# Designing a minibinder for a Succinivibrio LprI family protein

The target was a lysozyme inhibitor LprI family protein from Succinivibrio.

Target sequence: MKTKLSWIFILCFLFQSYALADADDDFKQCSLLAEDDFALSECYNSAISAYEKRVMSALNDILNADIEDSYKMDLKNSHRAWINYKEMTSKVIYSAQDGIAASVISSDFILKTTKQHALILEDLKKTLGLL

Starting binder sequence: QSLTPAQQLKMAALLAIRKTLVLALQVGDEEAIEVVKKFASKFPPGATADDPADLSEDELESIFKYLIEIAQYLQQKLDDDDDDDD

In silico complex, binder last:
């Protein structure tokens, strides 16, 4: 039916967005252009991976710096706790949702907490004068 | 194997629910999130277009039409937040 194809076309129009440079803007564009659930899932995976790279880069920069060993130990413990928090909380979030929202909301949580962790570590680098 | 027209409509509706939810989460509009979650609850977790039809084509079309209105509203909110003014 032409009407059903028209609905698909209208949906594509409504999800257009600007092309921008950072990982959040890449996710926006990716999610708007996704044509199926697998493509949408890959948008989340790509954005999470980009922030995971930033987490590891910032963490390693601090751990390699000429600063107190006790500070580095506390940071390693904090990062380990964050990994556990992320994994356990995403399971609870997934279990709390009804229907097909579960995967989207749990992935959104993982993306947001990974971004937050990266930003915290990058700000910590700045505070420590490591840039 | 190719999808039937009914399966194609279901695939579009499932994707529209997920993409509108993504948009609602990006905007942080709690009312929109709750509305879209109600549509999402009509399908079991992990539902795909390959599953047997659980809603009629008329029901799927109605969900799709309402999601378009929600998505338009959310996109306008997102654009307003990003407004740099020329």
């Amino acid at each position: 039916m032409k009407t059903k194809l028209s609905w698909i076309f209208i949906l594509c129009f409504l999800f257009q967005s600007y092309a921008l440079a950072d990982a959040d803007d890449d996710f926006k564009q990716c999610s708007l252009l996704a044509e199926d659930d697998f493509a949408l899932s890959e948008c989340y995976n790509s954005a999470i991976s980009a922030y995971e790279k930033r987490v590891m880069s910032a963490l390693n920069d601090i751990l390699n710096a000429d600063i107190e060993d006790s500070y580095k130990m506390d940071l390693k413990n904090s990062h380990r706790a964050w990994i556990n928090y992320k994994e356990m909380t995403s399971k609870v979030i997934y279990s709390a949702q009804d229907g097909i929202a579960a995967s989207v909301i749990s992935s959104d949580f993982i993306l947001k907490t990974t971004k937050q962790h990266a930003l915290i570590l990058e700000d910590l680098k700045k505070t420590l004068g490591l840039l | 194997q190719s999808l039937t027209p009914a399966q194609q409509l279901k695939m579009a509706a499932l994707l529209a629910i997920r993409k509108t939810l993504v948009l609602a989460l990006q905007v942080g509009d709690e009312e929109a999130i709750e509305v879209v979650k109600k549509f999402a609850s009509k399908f079991p977790p992990g539902a795909t277009a390959d599953d047997p039809a659980d809603l009629s084509e008329d029901e799927l079309e109605s969900i799709f039409k309402y999601l378009i209105e929600i998505a338009q509203y959310l996109q306008q909110k997102l654009d307003d937040d990003d407004d740099d003014d020329d």

Nothing here was measured experimentally: all structures and binding effects were predicted by computation.

## The first helix and the loop

We began with four binder mutations: arginine 18 to serine, leucine 21 to glutamate, leucine 25 to glutamine and phenylalanine 64 to histidine. Arg18 had formed a salt bridge with target Asp37, and both leucines had rested against target Ile105, while Phe64 had no steady partner. The result was a large predicted loss, with no reliable placement of the binder. Removing a charge pair while making hydrophobic contacts polar probably undermined the interface.

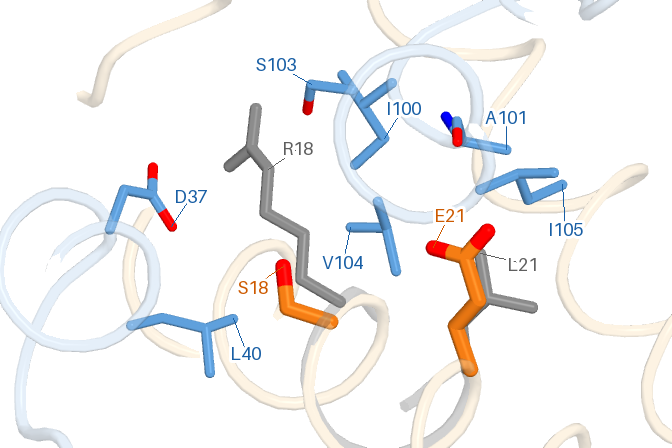
Arginine 18 to serine and leucine 21 to glutamate, overlaid on the earlier pose, with old side chains gray, new ones orange, and target residues including Asp37, Val104 and Ile105 blue. These views use one predicted model apiece and draw its polar contacts as dashes; the text goes by what most predictions agree on, which may be fewer bonds.

Next came valine 22 to threonine, serine 41 to alanine and proline 45 to lysine. On the target, Val22 had touched Phe27, Leu40 and Tyr44, Ser41 had met Asp98, and Pro45 had met Gly99. This candidate was expected to enhance affinity, and it became the baseline for further mutations. Thr22 hydrogen-bonded to target Tyr44, Lys45 bonded to the backbone of target Tyr94 and Gln97, and Ala41 made only faint contact. Threonine adds a hydroxyl to valine's shape, and lysine can reach distant carbonyls, so either may have helped.

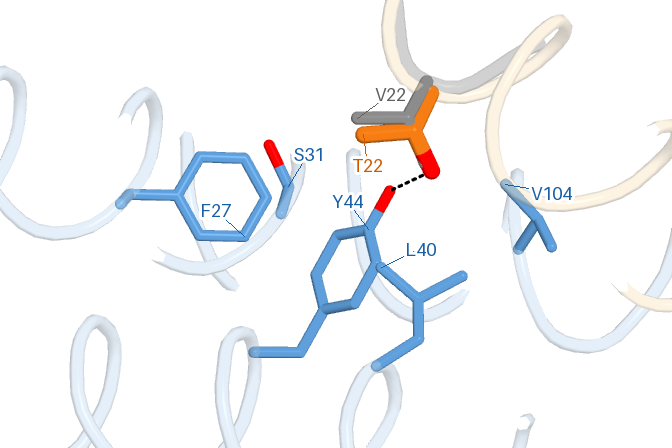
Valine 22 to threonine, beside target Phe27, Leu40 and Tyr44.

The third candidate changed leucine 14 to lysine, leucine 21 to phenylalanine, alanine 40 to leucine and alanine 47 to glycine. Leu21 and Ala40 had both sat against target Ala101, with Ala40 also bonded backbone to backbone with target Ile100, which the other two only grazed. Predicted affinity fell sharply, and no convincing complex emerged. The larger side chains at 21 and 40 may have overfilled a tight space.

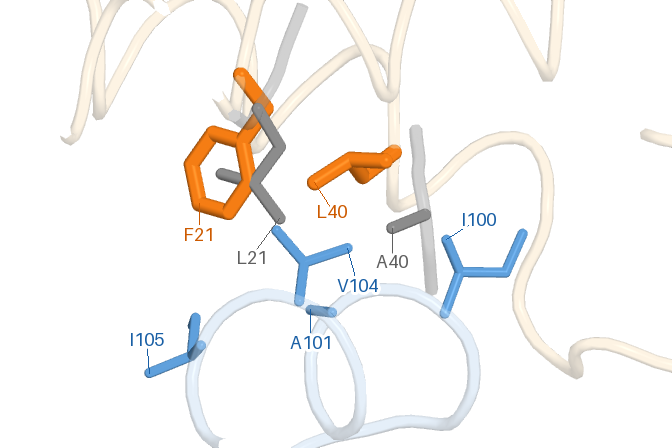
Alanine 40 to leucine and leucine 21 to phenylalanine, near target Ile100, Ala101, Val104 and Ile105.

Then came phenylalanine 43 to aspartate, aspartate 82 to glutamine and aspartate 86 to methionine. Phe43 had held target Ile100 through packing and a backbone hydrogen bond, Asp82 had paired with target Lys28, and Asp86 had no regular contact. This was a predicted loss. Asp43 and Gln82 scarcely reached those partners, so either weakened site could have been responsible.

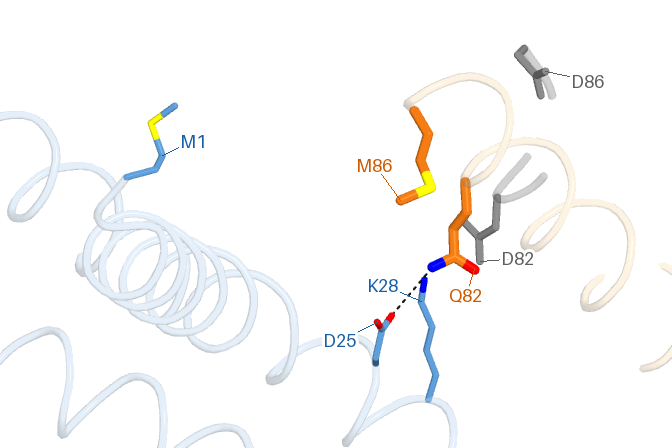
Aspartate 82 to glutamine and aspartate 86 to methionine, with target Met1, Asp25 and Lys28.

Another candidate combined lysine 37 to arginine, alanine 40 to serine, lysine 45 to glutamate and glycine 46 to alanine. The first three had hydrogen-bonded to the target's loop at Gln97 or Ile100, while Gly46 had brushed Ile100. A large predicted loss followed. The binder shifted, leaving all four positions without steady contact and breaking Phe43's backbone bond, although binder Asp29 found target Lys112. Glutamate cannot donate lysine's hydrogen bonds, which may have helped release the loop.

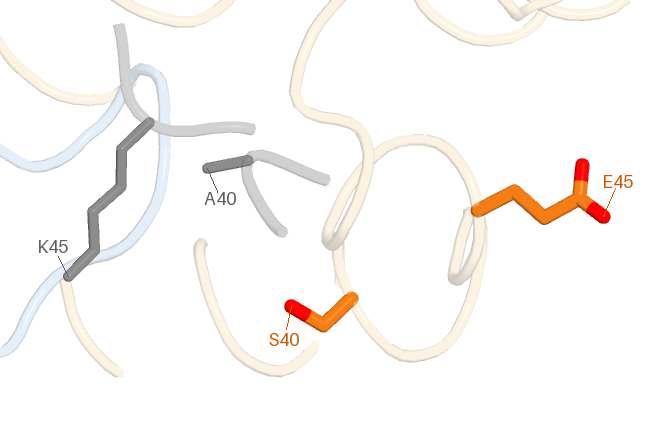
Lysine 45 to glutamate and alanine 40 to serine, with the old binder overlaid on the new pose and no target residue close enough to draw.

What about threonine 22 to valine, phenylalanine 43 to tyrosine, lysine 45 to alanine and glutamine 72 to aspartate? Thr22 had bonded to target Tyr44, and Phe43 and Lys45 to the target's backbone; Gln72 had no steady partner. These mutations were expected to reduce affinity greatly. Tyr43 preserved the hold on target Ile100, but the hydrogen bonds from 22 and 45 vanished, suggesting that one or both positions mattered.

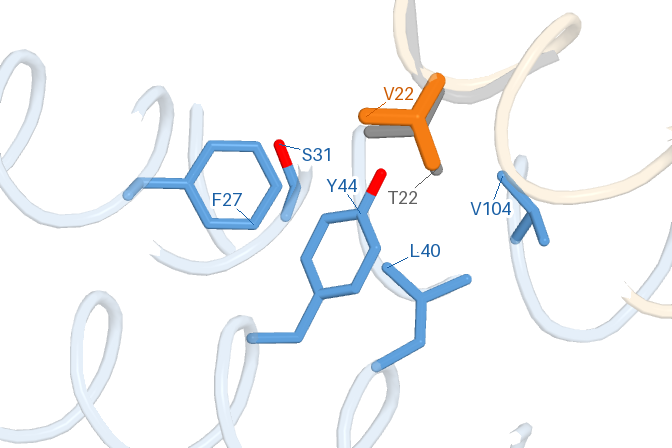
Threonine 22 to valine, among target Phe27, Leu40 and Tyr44.

## The rim of the interface

The next mutations were methionine 11 to lysine, proline 52 to glutamate, phenylalanine 64 to leucine and aspartate 81 to asparagine. None of these residues had consistently touched the target. The candidate brought a predicted gain, and all four mutations entered the baseline. Lys11 just reached target Asp36, while binder Leu25 lost contact with target Ile105. Charge attraction may have contributed, but the contacts did not really explain the gain.

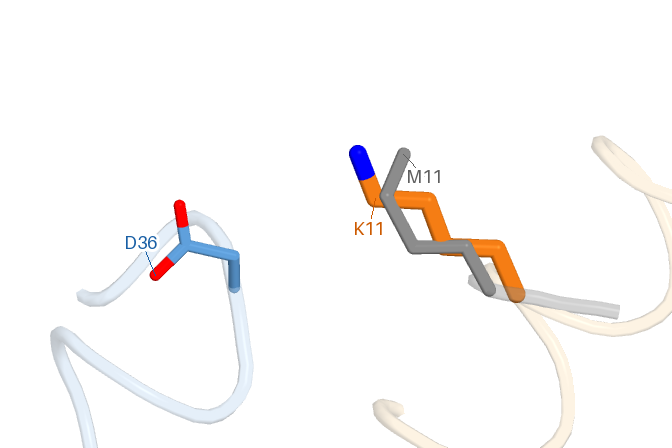
Methionine 11 to lysine, near target Asp36.

On that baseline came leucine 14 to isoleucine, valine 35 to isoleucine and aspartate 50 to glutamate. Only Leu14 had a regular partner, target Ile100. Predicted affinity stayed about level, so the baseline stood. Ile14 kept the same contact, as one might expect of a similar hydrophobic side chain.

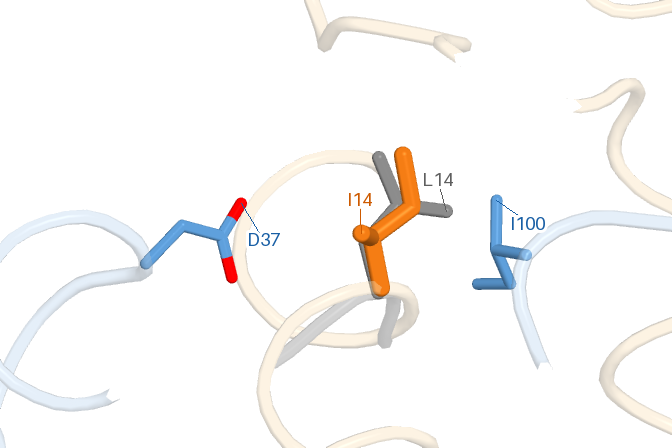
Leucine 14 to isoleucine, beside target Asp37 and Ile100.

## Contacts with the target's backbone

We then had leucine 15 to tyrosine, lysine 37 to tryptophan and lysine 45 to glutamine. Leu15 had lain against target Glu35 and Asp36, and Lys37 against target Ile105. Lys45 by now bonded to the backbone of target Tyr94, Ser95 and Gln97. The combination was expected to reduce affinity. Tyr15 and Trp37 made new hydrogen bonds, but Gln45 missed Ser95, Trp37 left Ile105, and binder Leu25 lost its bond to target Lys112. The additions apparently did not repay those losses.

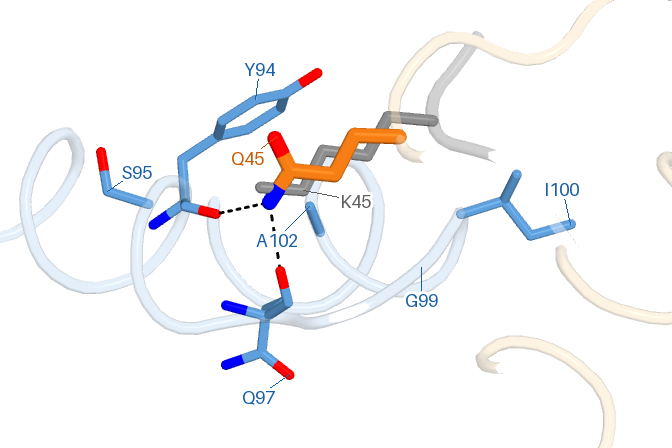
Lysine 45 to glutamine, with target Tyr94, Ser95 and Gln97.

The following candidate carried arginine 18 to glycine, lysine 19 to leucine, leucine 21 to glutamine and leucine 25 to glutamate. Their target partners had included, respectively, Asp37, the backbone of Leu32 and Ala34, the patch around Val104, and Asp108. The predicted loss was large, and the binder could not be placed with confidence. Losing polar anchors and hydrophobic cover was the likely cause, perhaps compounded by repulsion between Glu25 and target Asp108.

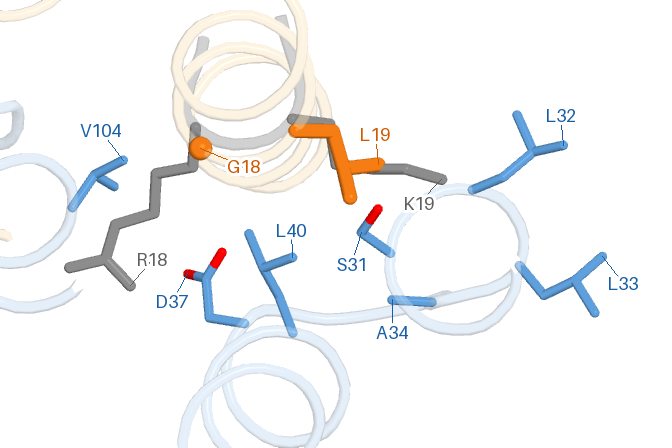
Lysine 19 to leucine and arginine 18 to glycine, overlaid on the earlier pose near target Leu32, Ala34 and Asp37.

## Along the first and third helices

Leucine 14 to isoleucine returned, now with isoleucine 63 to methionine and aspartate 86 to asparagine. Of these, Leu14 alone had steadily touched the target, at Ile100. Little change in affinity was predicted, and the mutations were not kept. Ile14 maintained that contact, and the others gained none.

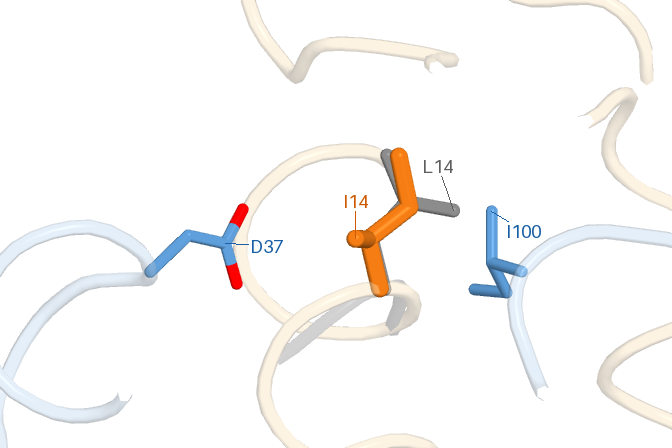
Leucine 14 to isoleucine, with target Asp37 and Ile100.

Another candidate joined leucine 14 to isoleucine with glutamate 34 to alanine and isoleucine 68 to lysine. Again, the only steady contact involved was Leu14's with target Ile100. The prediction was essentially neutral, leaving the baseline in place. Contacts were unchanged, suggesting that either isomer served at 14.

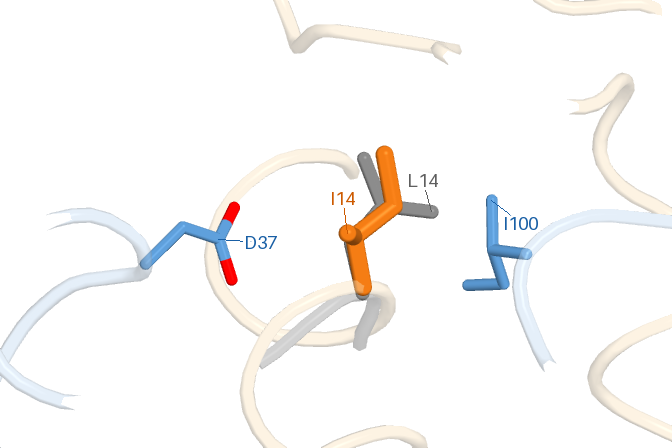
Target Asp37 and Ile100 beside the mutation of leucine 14 to isoleucine.

Next were leucine 25 to lysine, alanine 47 to glycine and aspartate 82 to tryptophan. Leu25 had touched target Asp108 and bonded through its backbone to target Lys112. Ala47 had grazed target Ile100, and Asp82 had paired with target Lys28. A predicted loss resulted. Gly47 still grazed its partner, and Lys25 gained a salt bridge to Asp108 but sat near the positive Lys112. Trp82 traded its salt bridge for packing. That trade, or the repulsion, may have outweighed the new pair.

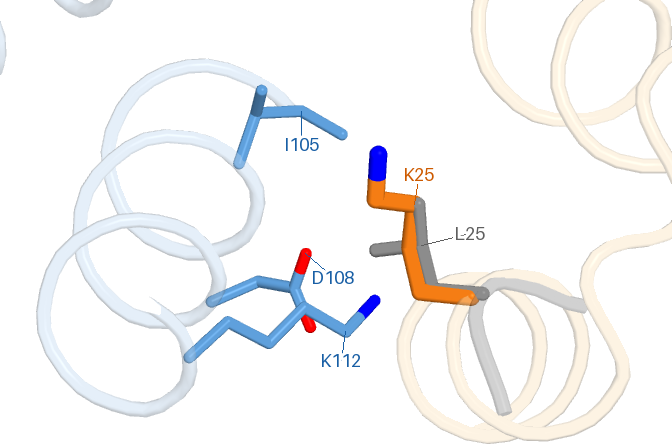
Leucine 25 to lysine, with the old binder overlaid on the new pose near target Ile105, Asp108 and Lys112.

We moved on to leucine 15 to phenylalanine, glutamine 26 to methionine, isoleucine 70 to leucine and leucine 78 to glutamine. On the target, Leu15 had contacted Glu35 and Asp36, Gln26 had met Phe27 and Ser31, and Leu78 had met Lys28; Ile70 had no regular partner. Expected affinity hardly moved, and the baseline stayed. Phe15 spread over more of the target, while Met26 gave up a hydrogen bond to Ser31. The effects may have been small or may have cancelled.

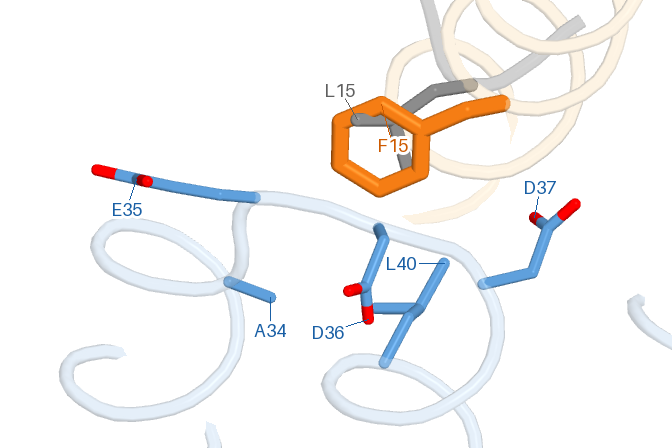
Leucine 15 to phenylalanine, against target Ala34, Glu35, Asp36, Asp37 and Leu40.

## The hydrophobic patch beside target Ile100

Here the mutations were leucine 21 to lysine, phenylalanine 43 to tryptophan and aspartate 82 to lysine. Leu21 had covered target Ala101, Val104 and Ile105, Phe43 had held target Ile100, and Asp82 had paired with target Lys28. This candidate was expected to reduce affinity substantially. Lys21 occupied the same patch, Trp43 lost the backbone bond, and Lys82 switched to target Asp25. Binder Ala40 also lost its packing. A charge on nonpolar surface and a loosened loop were both plausible costs.

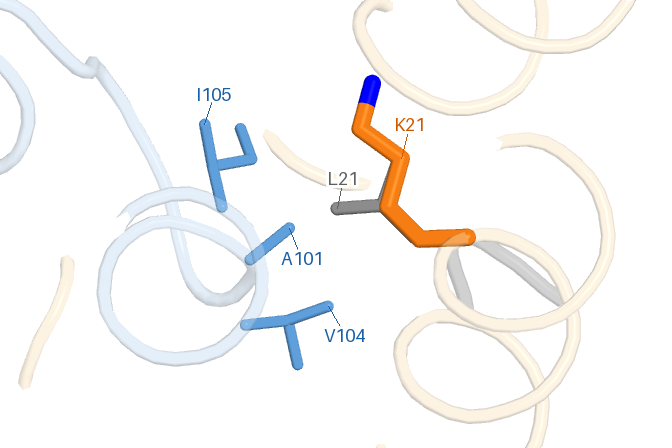
Leucine 21 to lysine, facing target Ala101, Val104 and Ile105.

Then came leucine 21 to isoleucine, proline 44 to leucine and glycine 46 to phenylalanine. Leu21 had covered that same patch, while Pro44 and Gly46 had lightly touched target Ile100. The outcome was a large predicted loss. Leu44 gained packing, but Ile21 no longer reached target Ile105, Phe46 found no steady partner, and binder Ala40 and Phe43 both lost their backbone bonds to Ile100. Proline and glycine have unusual backbone preferences, so replacing them may have reshaped the binder's loop.

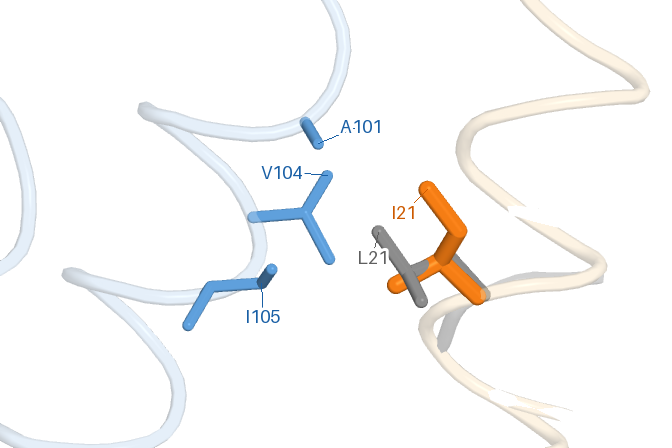
Leucine 21 to isoleucine, facing target Ala101, Val104 and Ile105.

## The target's two loops

Another set comprised leucine 15 to lysine, glycine 46 to phenylalanine, glutamine 75 to methionine and leucine 78 to aspartate. Leu15 had rested on target Glu35 and Asp36, and Leu78 on target Lys28; Gly46 and Gln75 had skimmed target Ile100 and Leu32, respectively. Predicted affinity dropped steeply, with no dependable binding arrangement. The new charges looked complementary on paper, but lost packing or a distorted loop may have dominated.

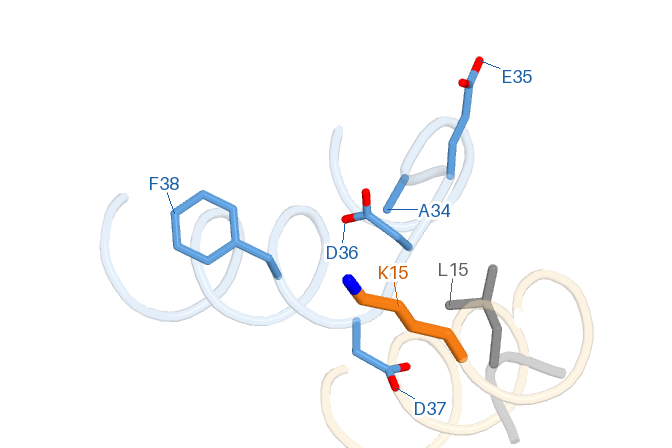
Leucine 15 to lysine, overlaid on the earlier pose near target Glu35, Asp36 and Asp37.

We turned to lysine 19 to leucine, lysine 37 to glutamine and lysine 45 to leucine. Lys19 and Lys45 had bonded to the target's backbone around Ala34 and Gln97, respectively, and Lys37 had touched target Ile105. Together they gave a large predicted loss. Gln37 added a hydrogen bond to target Gln97, but the leucines offered only packing, against target Leu40 and Tyr44. The missing amino groups probably mattered, since a leucine side chain cannot donate hydrogen bonds.

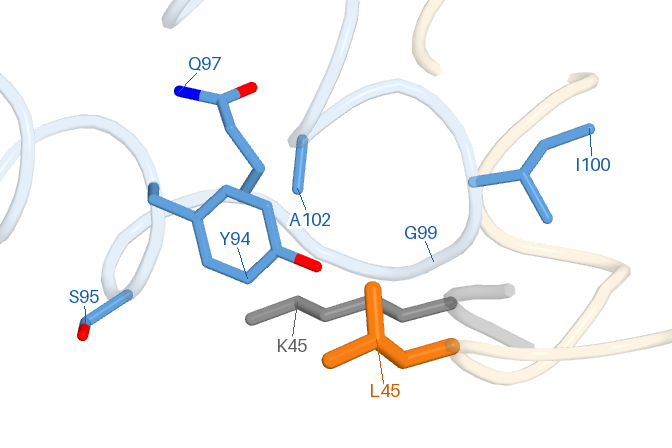
Lysine 45 to leucine, near target Tyr94, Ser95 and Gln97.

## The whole interface

The best design was the seventh candidate, with a confidently modelled interface and a large predicted gain over the start. It carried Thr22, Ala41 and Lys45 from one step, and Lys11, Glu52, Leu64 and Asn81 from another.

Final binder sequence: QSLTPAQQLKKAALLAIRKTLTLALQVGDEEAIEVVKKFAAKFPKGATADDEADLSEDELESILKYLIEIAQYLQQKLDDNDDDDD

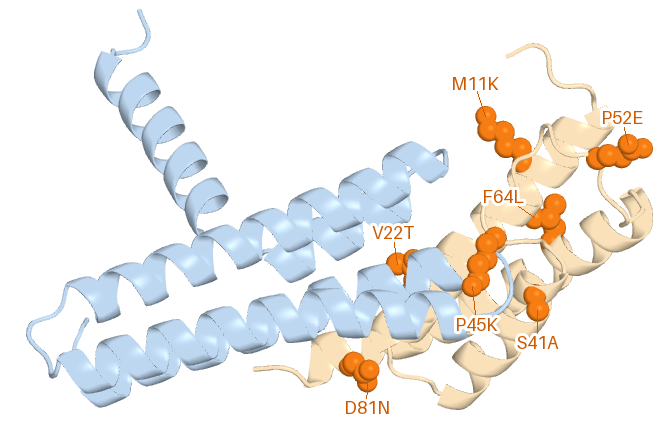
The final complex, with the target pale blue, the binder pale orange and side chains that differ from the start as orange spheres.

So what did this target want? Mutations always came in groups, so the preferences of single positions remained inferences. On the binder's first helix, the predictions favored arginine at 18 for target Asp37, lysine at 19 for the target's backbone, and leucine at 21 for the hydrophobic patch. They also favored a small hydroxyl-bearing residue at 22 for target Tyr44 and uncharged leucine at 25.

Around target Ile100, they favored small Ala40 and aromatic Phe43 on the binder, with both backbone bonds intact. Binder Lys45 supplied a long hydrogen-bond donor nearby, and Asp82 an acidic partner for target Lys28. Binder position 14 tolerated isoleucine, and 15 appeared to accept phenylalanine.

The predictions disfavored combinations that made binder position 21 polar, crowded 21 and 40, replaced Pro44 or Gly46, or removed the lysines at 19 and 45.